Biochemist: This site on a DNA primase from Oscillospiraceae mixes exposed aromatic rings and glycines with lysines and an aspartate. How does a nanobody cover the greasy parts while accommodating both kinds of charge?

The target sequence, possibly a single domain, is: MYRHYPEELIEEIRISNDILSVVGEYVKLERKGKNYFGLCPFHSEKTPSFSVDPSKQLYYCFGCGKGGSVIQFVMDAENLDYIEAIKLLAERARIQLPEGSSEEERNIARKSRSF

The starting nanobody, numbered sequentially rather than by an antibody scheme, is: EVQLVESGGGLVQAGGSLRLSCAASGSISSIYVSGWYRQAPGKQRVVVASILDNGFPYYSNSVKGRFTISRDNAKNTVYLQMNSLKPEDTAVYYCWLMTDDGRFYWGQGTQVTVSS

Here is the predicted structure of the unmutated complex.
């Protein structure tokens, strides 16, 4: 059975993961006015067309059309589904998720796990 | 819920012009970016043009200088003026938008066919 986390928790996770910080781990961003630009990590290009708006906390690539919030970015960058992306961002922000279905049922890779 | 309706497609000779319109209706929050994809038979979908809420346009290299995107915020409508059409522009053109909450919405598509 799929479970949805409370909307308030989803929002807390989203705002605790600043999109510039998360995207900056994958893309060299350069400030141009109020927005940041870089080479898109989702398609090949020589001219920066990947934009991040920090005030709206959104990204959009003019070259390939991918866009959304930090959650969607992680889904695309890590090939995760929505729940997997939420779990990864919660761990990144040190936000504890409610006990629910087992993590082994999702078989999610623990990329940020320390050794 | 947002609904998008494209119009203005059709058959045109090479060198001709068409104007596509895309009207958005429903419970529309602020639109951050809107634009057009196209998809030719057997090919991947490609971005044609986009326009930000501040009016900044982007064009793919294949249409730059020939196509003009514009938006009418009062009517929640996006336009694509397509001039100097080529057979390579033949495709289904899809209108889309992304709202300020990062959600995408797509239209059903309108066929553009450019004969040589």
């Amino acid at each position: 059975m799929y479970r949805h986390y409370p909307e308030e928790l989803i929002e807390e996770i989203r705002i605790s993961n600043d999109i510039l910080s998360v995207v900056g781990e994958y893309v060299k961003l350069e400030r141009k006015g109020k927005n940041y630009f870089g080479l898109c990590p989702f398609h090949s290009e020589k001219t920066p067309s990947f934009s991040v708006d920090p005030s709206k906390q959104l990204y959009y690539c003019f070259g390939c059309g991918k866009g959304g919030s930090v959650i969607q970015f992680v889904m695309d960058a890590e090939n995760l589904d929505y729940i997997e992306a939420i779990k990864l961002l919660a761990e990144r922000a040190r936000i504890q998720l409610p006990e629910g279905s087992s993590e082994e049922e999702r078989n999610i890779a623990r990329k940020s796990r320390s050794f | 819920e947002v609904q998008l309706v494209e119009s203005g497609g059709g058959l045109v000779q090479a060198g001709g012009s068409l104007r596509l319109s895309c009207a958005a209706s429903g419970s529309i929050s602020s639109i951050y970016v809107s634009g057009w994809y196209r998809q030719a038979p057997g090919k991947q979908r490609v971005v044609v043009a986009s326009i930000l809420d501040n009016g900044f346009p982007y064009y793919s290299n294949s249409v730059k200088g020939r196509f003009t995107i514009s938006r009418d915020n009062a009517k929640n409508t996006v336009y694509l003026q397509m001039n100097s059409l080529k057979p390579e522009d033949t495709a289904v053109y899809y209108c889309w938008l992304m709202t300020d909450d990062g959600r995408f919405y797509w239209g059903q598509g309108t066929q553009v066919t450019v004969s040589s």

Structural biologist: All the structures and binding effects here come from prediction, not experiment. At the start, the nanobody's CDR1 meets the target's Asp53, Lys56, Leu58 and Tyr60. CDR2 rests mainly on target Phe62, and CDR3 reaches target Lys56, Tyr60 and Gly67.

Biochemist: With glutamine in place of Tyr32 in CDR1, does the nanobody hold on as well as before?

Structural biologist: No, it is predicted to hold less well. Tyrosine lies against target Asp53, Lys56 and Leu58, while glutamine keeps only the latter two. Binder Asp100 also loses its salt bridge to target Lys56. A flexible amide probably covers this patch less well than a ring, so the starting design remains the current lead.

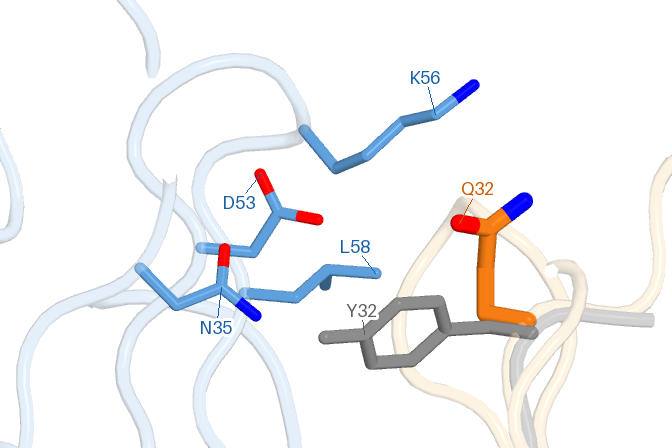
Glutamine (orange) in place of Tyr32 (gray), with target Asn35, Asp53, Lys56 and Leu58 (blue). These views use one predicted model apiece and draw its polar contacts as dashes; the text follows the consensus of the predictions, so the two can differ.

Biochemist: Is it a worse binder with tyrosine in place of both Ser50 in CDR2 and Phe104 in CDR3?

Structural biologist: Yes, far worse in the prediction, with no reliable docking. In the current lead, Ser50 hydrogen-bonds to target Tyr60 and touches Phe62, while Phe104 covers target Tyr60 and Gly67. A ring may crowd the serine's space, but the two effects can't be separated.

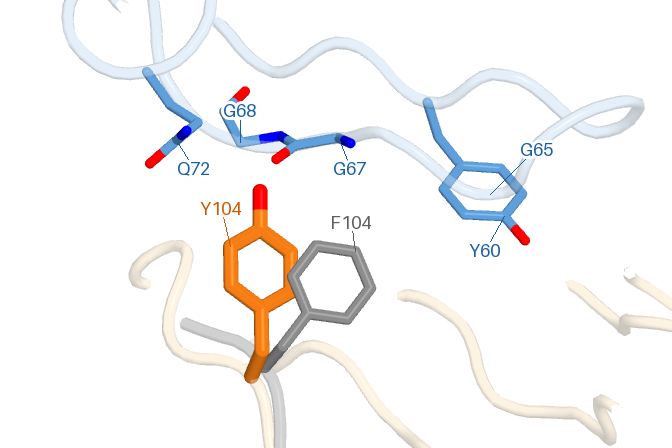
Tyrosine in place of Phe104, overlaid on the earlier pose, near target Tyr60, Gly65, Gly67 and Gly68.

Biochemist: What is the impact of glutamate in place of Tyr58 in CDR2, with asparagine in place of Phe104?

Structural biologist: Negative, the model suggests. Glutamate still contacts target Phe62, as tyrosine does, but asparagine leaves target Tyr60 and only grazes Gly67. That lost cover is a plausible cause, though neither mutation is isolated.

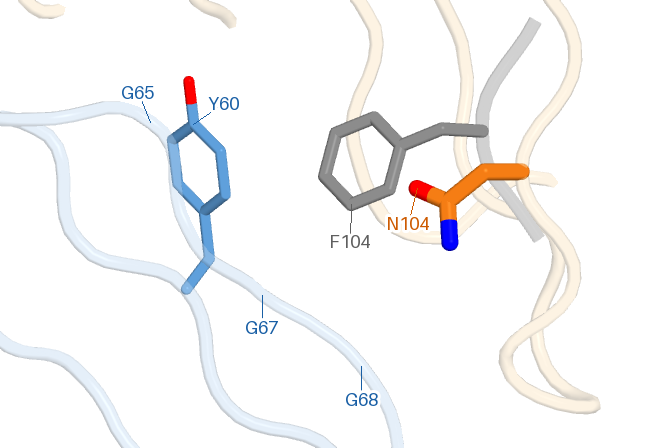
Asparagine in place of Phe104, with target Tyr60, Gly65, Gly67 and Gly68.

Biochemist: Does the grip hold with aspartate in place of Thr99 and tryptophan in place of Phe104, both in CDR3?

Structural biologist: Yes, and it is predicted to improve, so this variant becomes the current lead. Position 99 only brushes target Leu58 either way. Tryptophan keeps the contacts with target Tyr60 and Gly67, and its broader ring may suit a surface left open by glycine, though credit belongs to the pair. The gain comes despite losing the Ser50 hydrogen bond and framework Val47's contact with target Cys64, and despite binder Asp53 nearing the like-charged target Asp53.

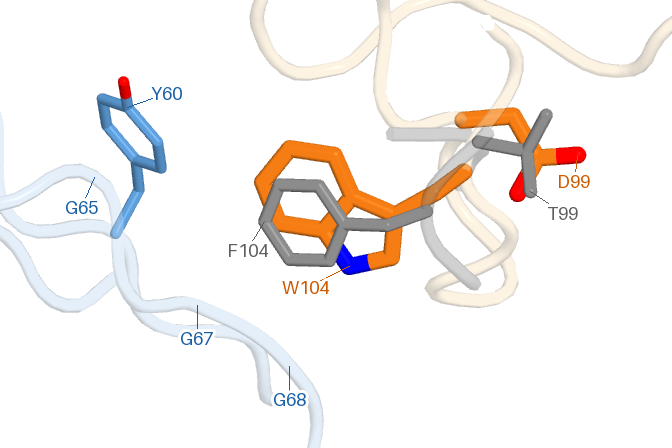
Tryptophan in place of Phe104 and aspartate in place of Thr99, with target Tyr60, Gly65, Gly67 and Gly68.

Biochemist: Is binding worse with serine in place of that Asp99?

Structural biologist: No, it is computed to be about the same. Both residues just skim target Leu58. The charge looks dispensable, which points toward Trp104 for the previous gain. The current lead keeps Asp99.

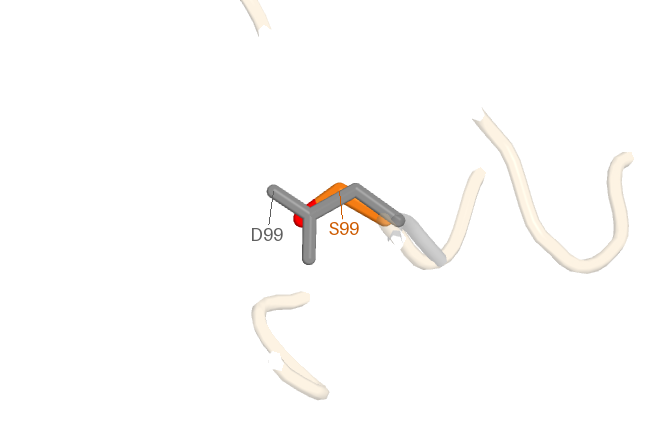
Serine in place of Asp99, with no target residue near enough to draw.

Biochemist: How would you describe the effect of phenylalanine in place of Tyr32?

Structural biologist: Negligible, by prediction. The ring retains target Asp53, Lys56 and Leu58 and adds Tyr59, so the hydroxyl seems to matter little. Tyr32 stays.

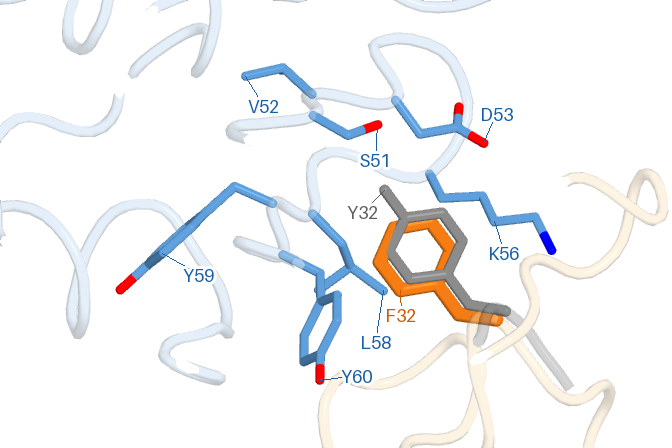
Phenylalanine in place of Tyr32, with target Asp53, Lys56, Leu58 and Tyr59.

Biochemist: Does it hold on as well with tyrosine in place of Asp100 in CDR3?

Structural biologist: Yes, just as well in the model. The salt bridge to target Lys56 goes, but tyrosine still lies against that lysine. Binder Met98 gains target Leu58, while Ser50 loses target Phe62. Packing may offset the lost charge pair, and the current lead stands.

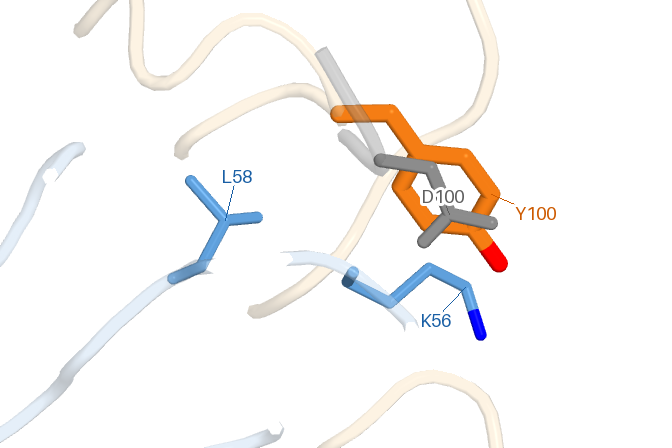
Tyrosine in place of Asp100, with target Lys56 and Leu58.

Biochemist: Does arginine in place of Tyr32 make a worse binder?

Structural biologist: Yes, predicted binding is far worse, and no dependable pose emerges. Arginine could in principle pair with target Asp53, but it removes the ring from target Leu58 and may bring positive charge close to Lys56.

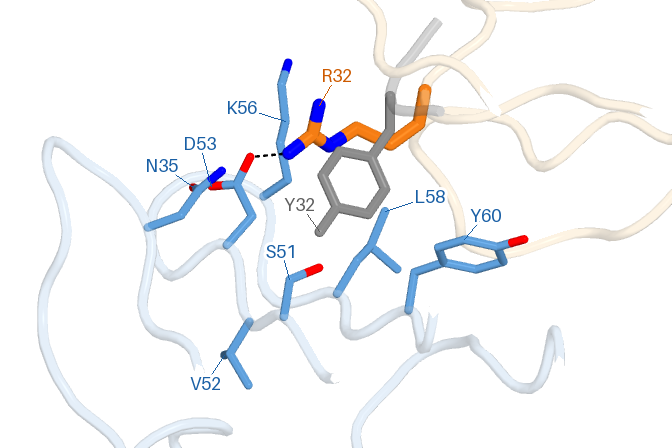
Arginine in place of Tyr32, with target Asp53, Lys56, Leu58 and Tyr60.

Biochemist: What about the opposite charge, aspartate in place of Tyr32?

Structural biologist: The expected effect is negative. Aspartate still touches target Lys56 and Leu58 and forms a salt bridge with the lysine, but it sits near target Asp53. Binder Ser50 regains its hydrogen bond and Met98 reaches target Leu58, yet these apparently can't offset the repulsion and the missing ring.

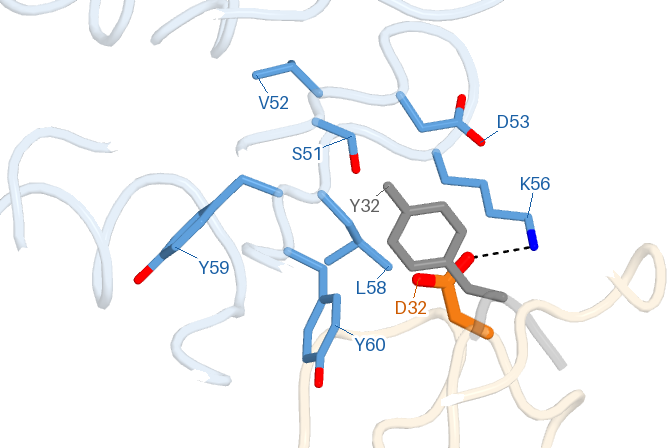
Aspartate in place of Tyr32, with target Asp53, Lys56 and Leu58.

Biochemist: Is the hold as good with phenylalanine in place of Tyr58?

Structural biologist: Yes, the prediction is about level. Either ring rests on target Phe62, so the hydroxyl appears unnecessary. Tyr58 is retained.

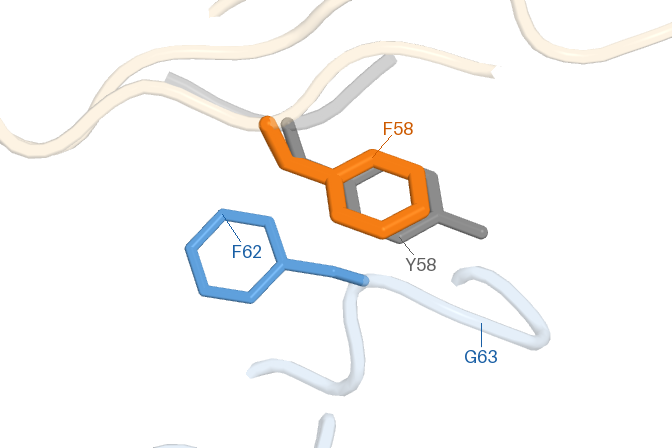
Phenylalanine in place of Tyr58, with target Phe62 and Gly63.

Biochemist: Is it worse with arginine in place of Tyr32 and aspartate in place of Ser50?

Structural biologist: Yes, far worse as modelled, with no trustworthy placement. Ser50 touches target Phe62 in the current lead, an unpromising setting for a charge. But Arg32 alone already causes such a drop, so this says little about aspartate.

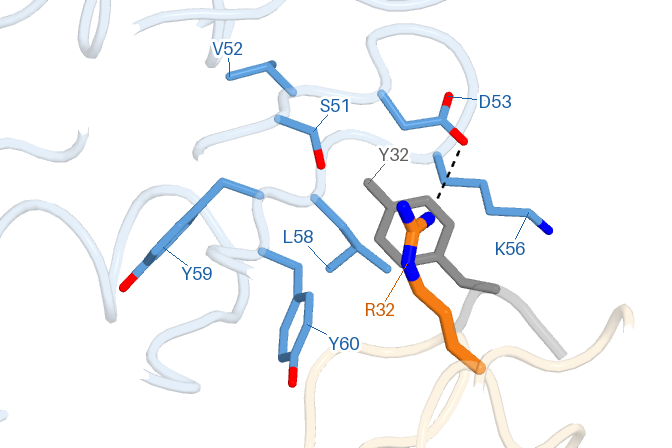
Arginine in place of Tyr32, with target Asp53, Lys56, Leu58 and Tyr60.

Biochemist: What impact does aspartate in place of Asn54, in CDR2, have?

Structural biologist: Next to none is predicted. Asparagine grazes target Lys34, and aspartate sits more closely against it without forming a salt bridge. An exposed loop lysine may be well enough served by water. Asn54 stays.

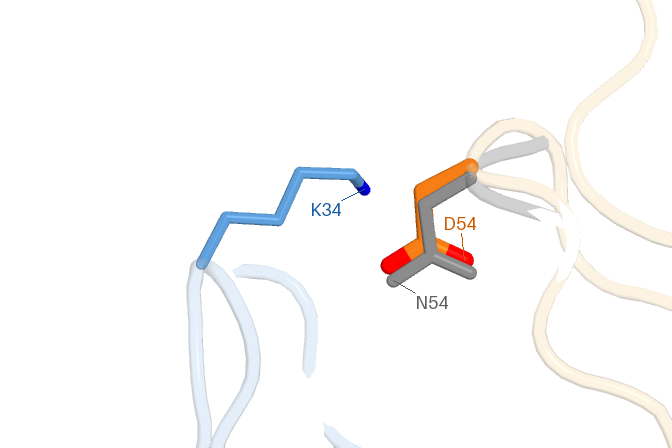
Aspartate in place of Asn54, with target Lys34.

Biochemist: Does it hold on with tyrosine in place of Leu52 in CDR2 and tryptophan in place of Gly102 in CDR3?

Structural biologist: No, the computed hold is far weaker, and the pose becomes uncertain. In the current lead, Leu52 sits against target Phe62 and Gly102 scarcely reaches target Leu58. Either larger side chain could cause crowding.

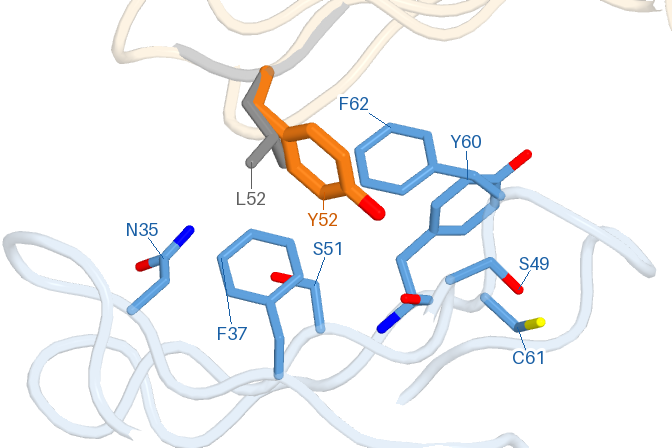
Tyrosine in place of Leu52, overlaid on the earlier pose, near target Phe37, Tyr60 and Phe62.

Biochemist: Is binding worse with alanine in place of Gly102?

Structural biologist: No, it is predicted to be better, and this becomes the current lead. Where glycine only skims target Leu58, alanine settles against target Gly68, and binder Met98 gains Leu58. The methyl probably fills a small gap and may also steady the loop.

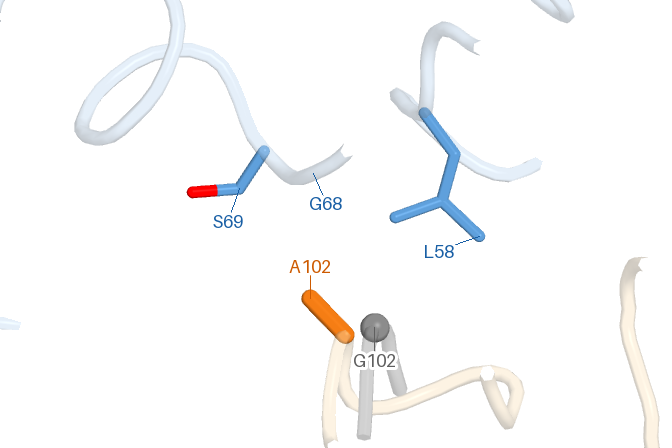
Alanine in place of Gly102, with target Leu58, Gly68 and Ser69.

Biochemist: What is the effect of tyrosine in place of both Phe56, in CDR2, and Asp100?

Structural biologist: Negligible, according to the model. The ring at 56 stays on target Phe62. Tyr100 again keeps contact with target Lys56 without the salt bridge, so that charge pair looks replaceable. Neither mutation is kept.

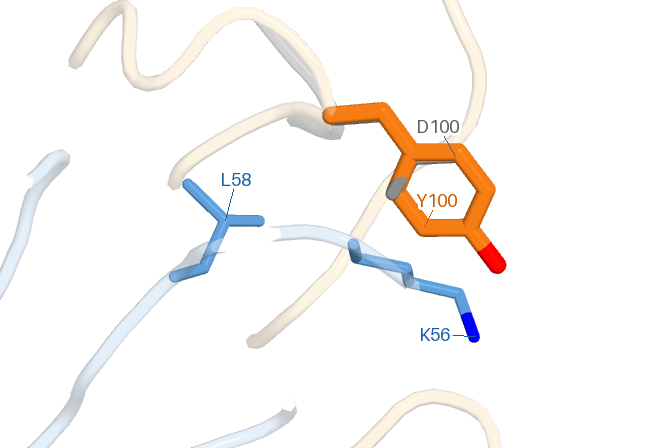
Tyrosine in place of Asp100, with target Lys56 and Leu58.

Biochemist: With only tyrosine in place of Phe56, does it hold as well?

Structural biologist: Yes, about equally in the prediction. Contact with target Phe62 persists, and the hydroxyl brings no evident benefit. The current lead is unchanged.

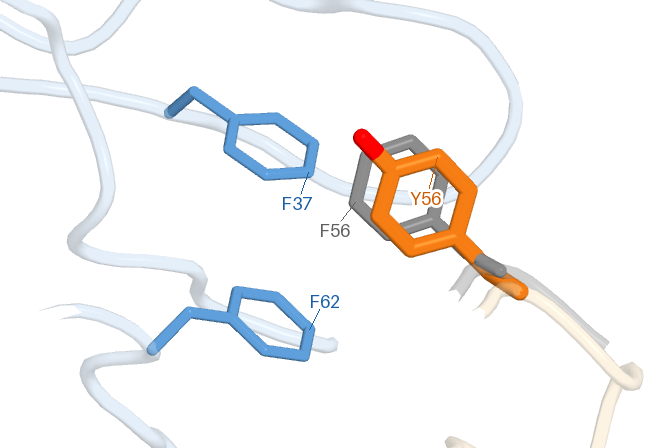
Tyrosine in place of Phe56, with target Phe37 and Phe62.

Biochemist: Is it a worse binder with lysine in place of Leu52 and threonine in place of Ala102?

Structural biologist: Yes, far worse by prediction. Lysine keeps target Phe62 and forms a salt bridge with target Asp53. Threonine adds target Ser69 to Gly68, while binder Met98 loses target Leu58. The contacts alone don't explain so large a drop. Burying a charge or crowding the loop could each contribute.

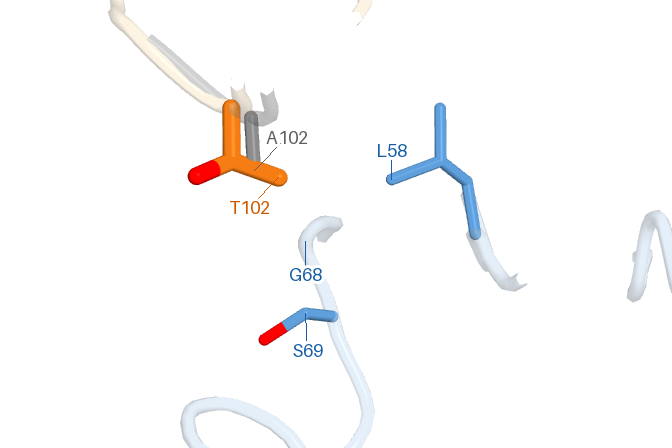
Threonine in place of Ala102, with target Leu58, Gly68 and Ser69.

Biochemist: How would you describe the impact of valine in place of Tyr58?

Structural biologist: Predicted to be negligible. Valine still reaches target Phe62, so this position apparently needs no ring. Tyr58 stays.

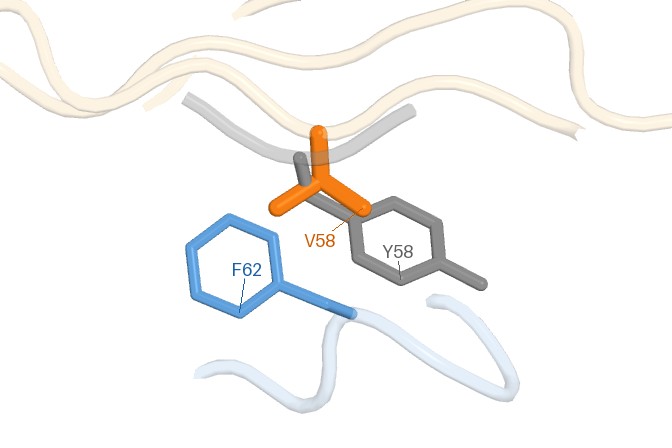
Valine in place of Tyr58, with target Phe62.

Biochemist: Does it hold as well with glutamate in place of Tyr32 and phenylalanine in place of Tyr58?

Structural biologist: No, it is predicted to hold far less well. Phe58 stays on target Phe62. Glutamate touches target Leu58 and forms a salt bridge with Lys56, and binder Ser50 regains its hydrogen bond, but the new acid presses against target Asp53. Since Phe58 alone is neutral in an earlier lead, glutamate is the likelier cause.

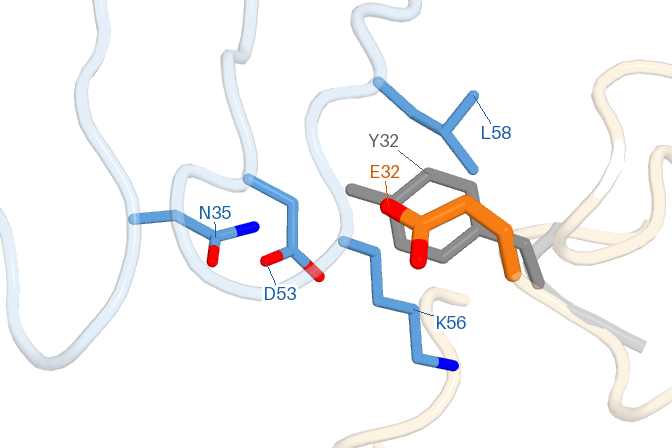
Glutamate in place of Tyr32, with target Asn35, Asp53, Lys56 and Leu58.

Biochemist: Which design is best overall?

Structural biologist: The one carrying Asp99, Ala102 and Trp104. It is predicted to bind far better than the start, with a confidently modelled interface.

Its sequence is: EVQLVESGGGLVQAGGSLRLSCAASGSISSIYVSGWYRQAPGKQRVVVASILDNGFPYYSNSVKGRFTISRDNAKNTVYLQMNSLKPEDTAVYYCWLMDDDARWYWGQGTQVTVSS

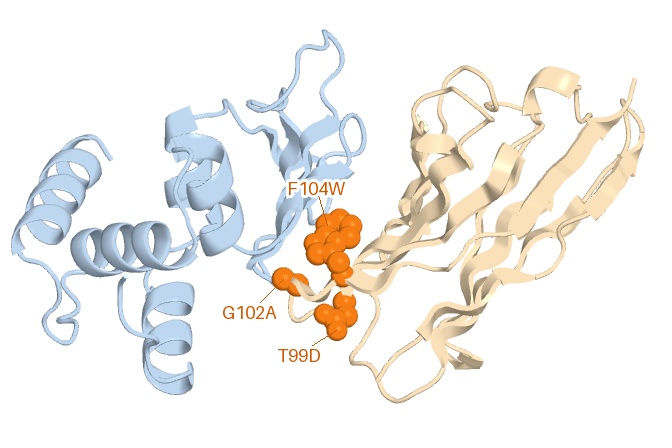
The final complex, with the target pale blue, the nanobody pale orange and the mutated side chains as orange spheres.

Biochemist: So what does this target want from a binder?

Structural biologist: The predictions favor well-fitted packing over added charge. They favor an uncharged aromatic ring at binder position 32, across target Asp53, Lys56 and Leu58. Tryptophan at 104 appears to suit target Tyr60 and Gly67, and a small alanine at 102 suits Gly68, with binder Met98 packing alongside. Binder Val33, Ser50 and Trp96 also cover target Tyr60, while Leu52, Phe56 and Tyr58 gather around target Phe62. Binder positions 54, 56, 58, 99 and 100 tolerate the single mutations tried.

The predictions disfavor either charge, or glutamine, at 32. Replacing Ser50 or Leu52, shrinking 104 or going beyond alanine at 102 also looks risky, though that evidence comes only from paired mutations. On this surface, a new salt bridge is no guarantee of better predicted binding.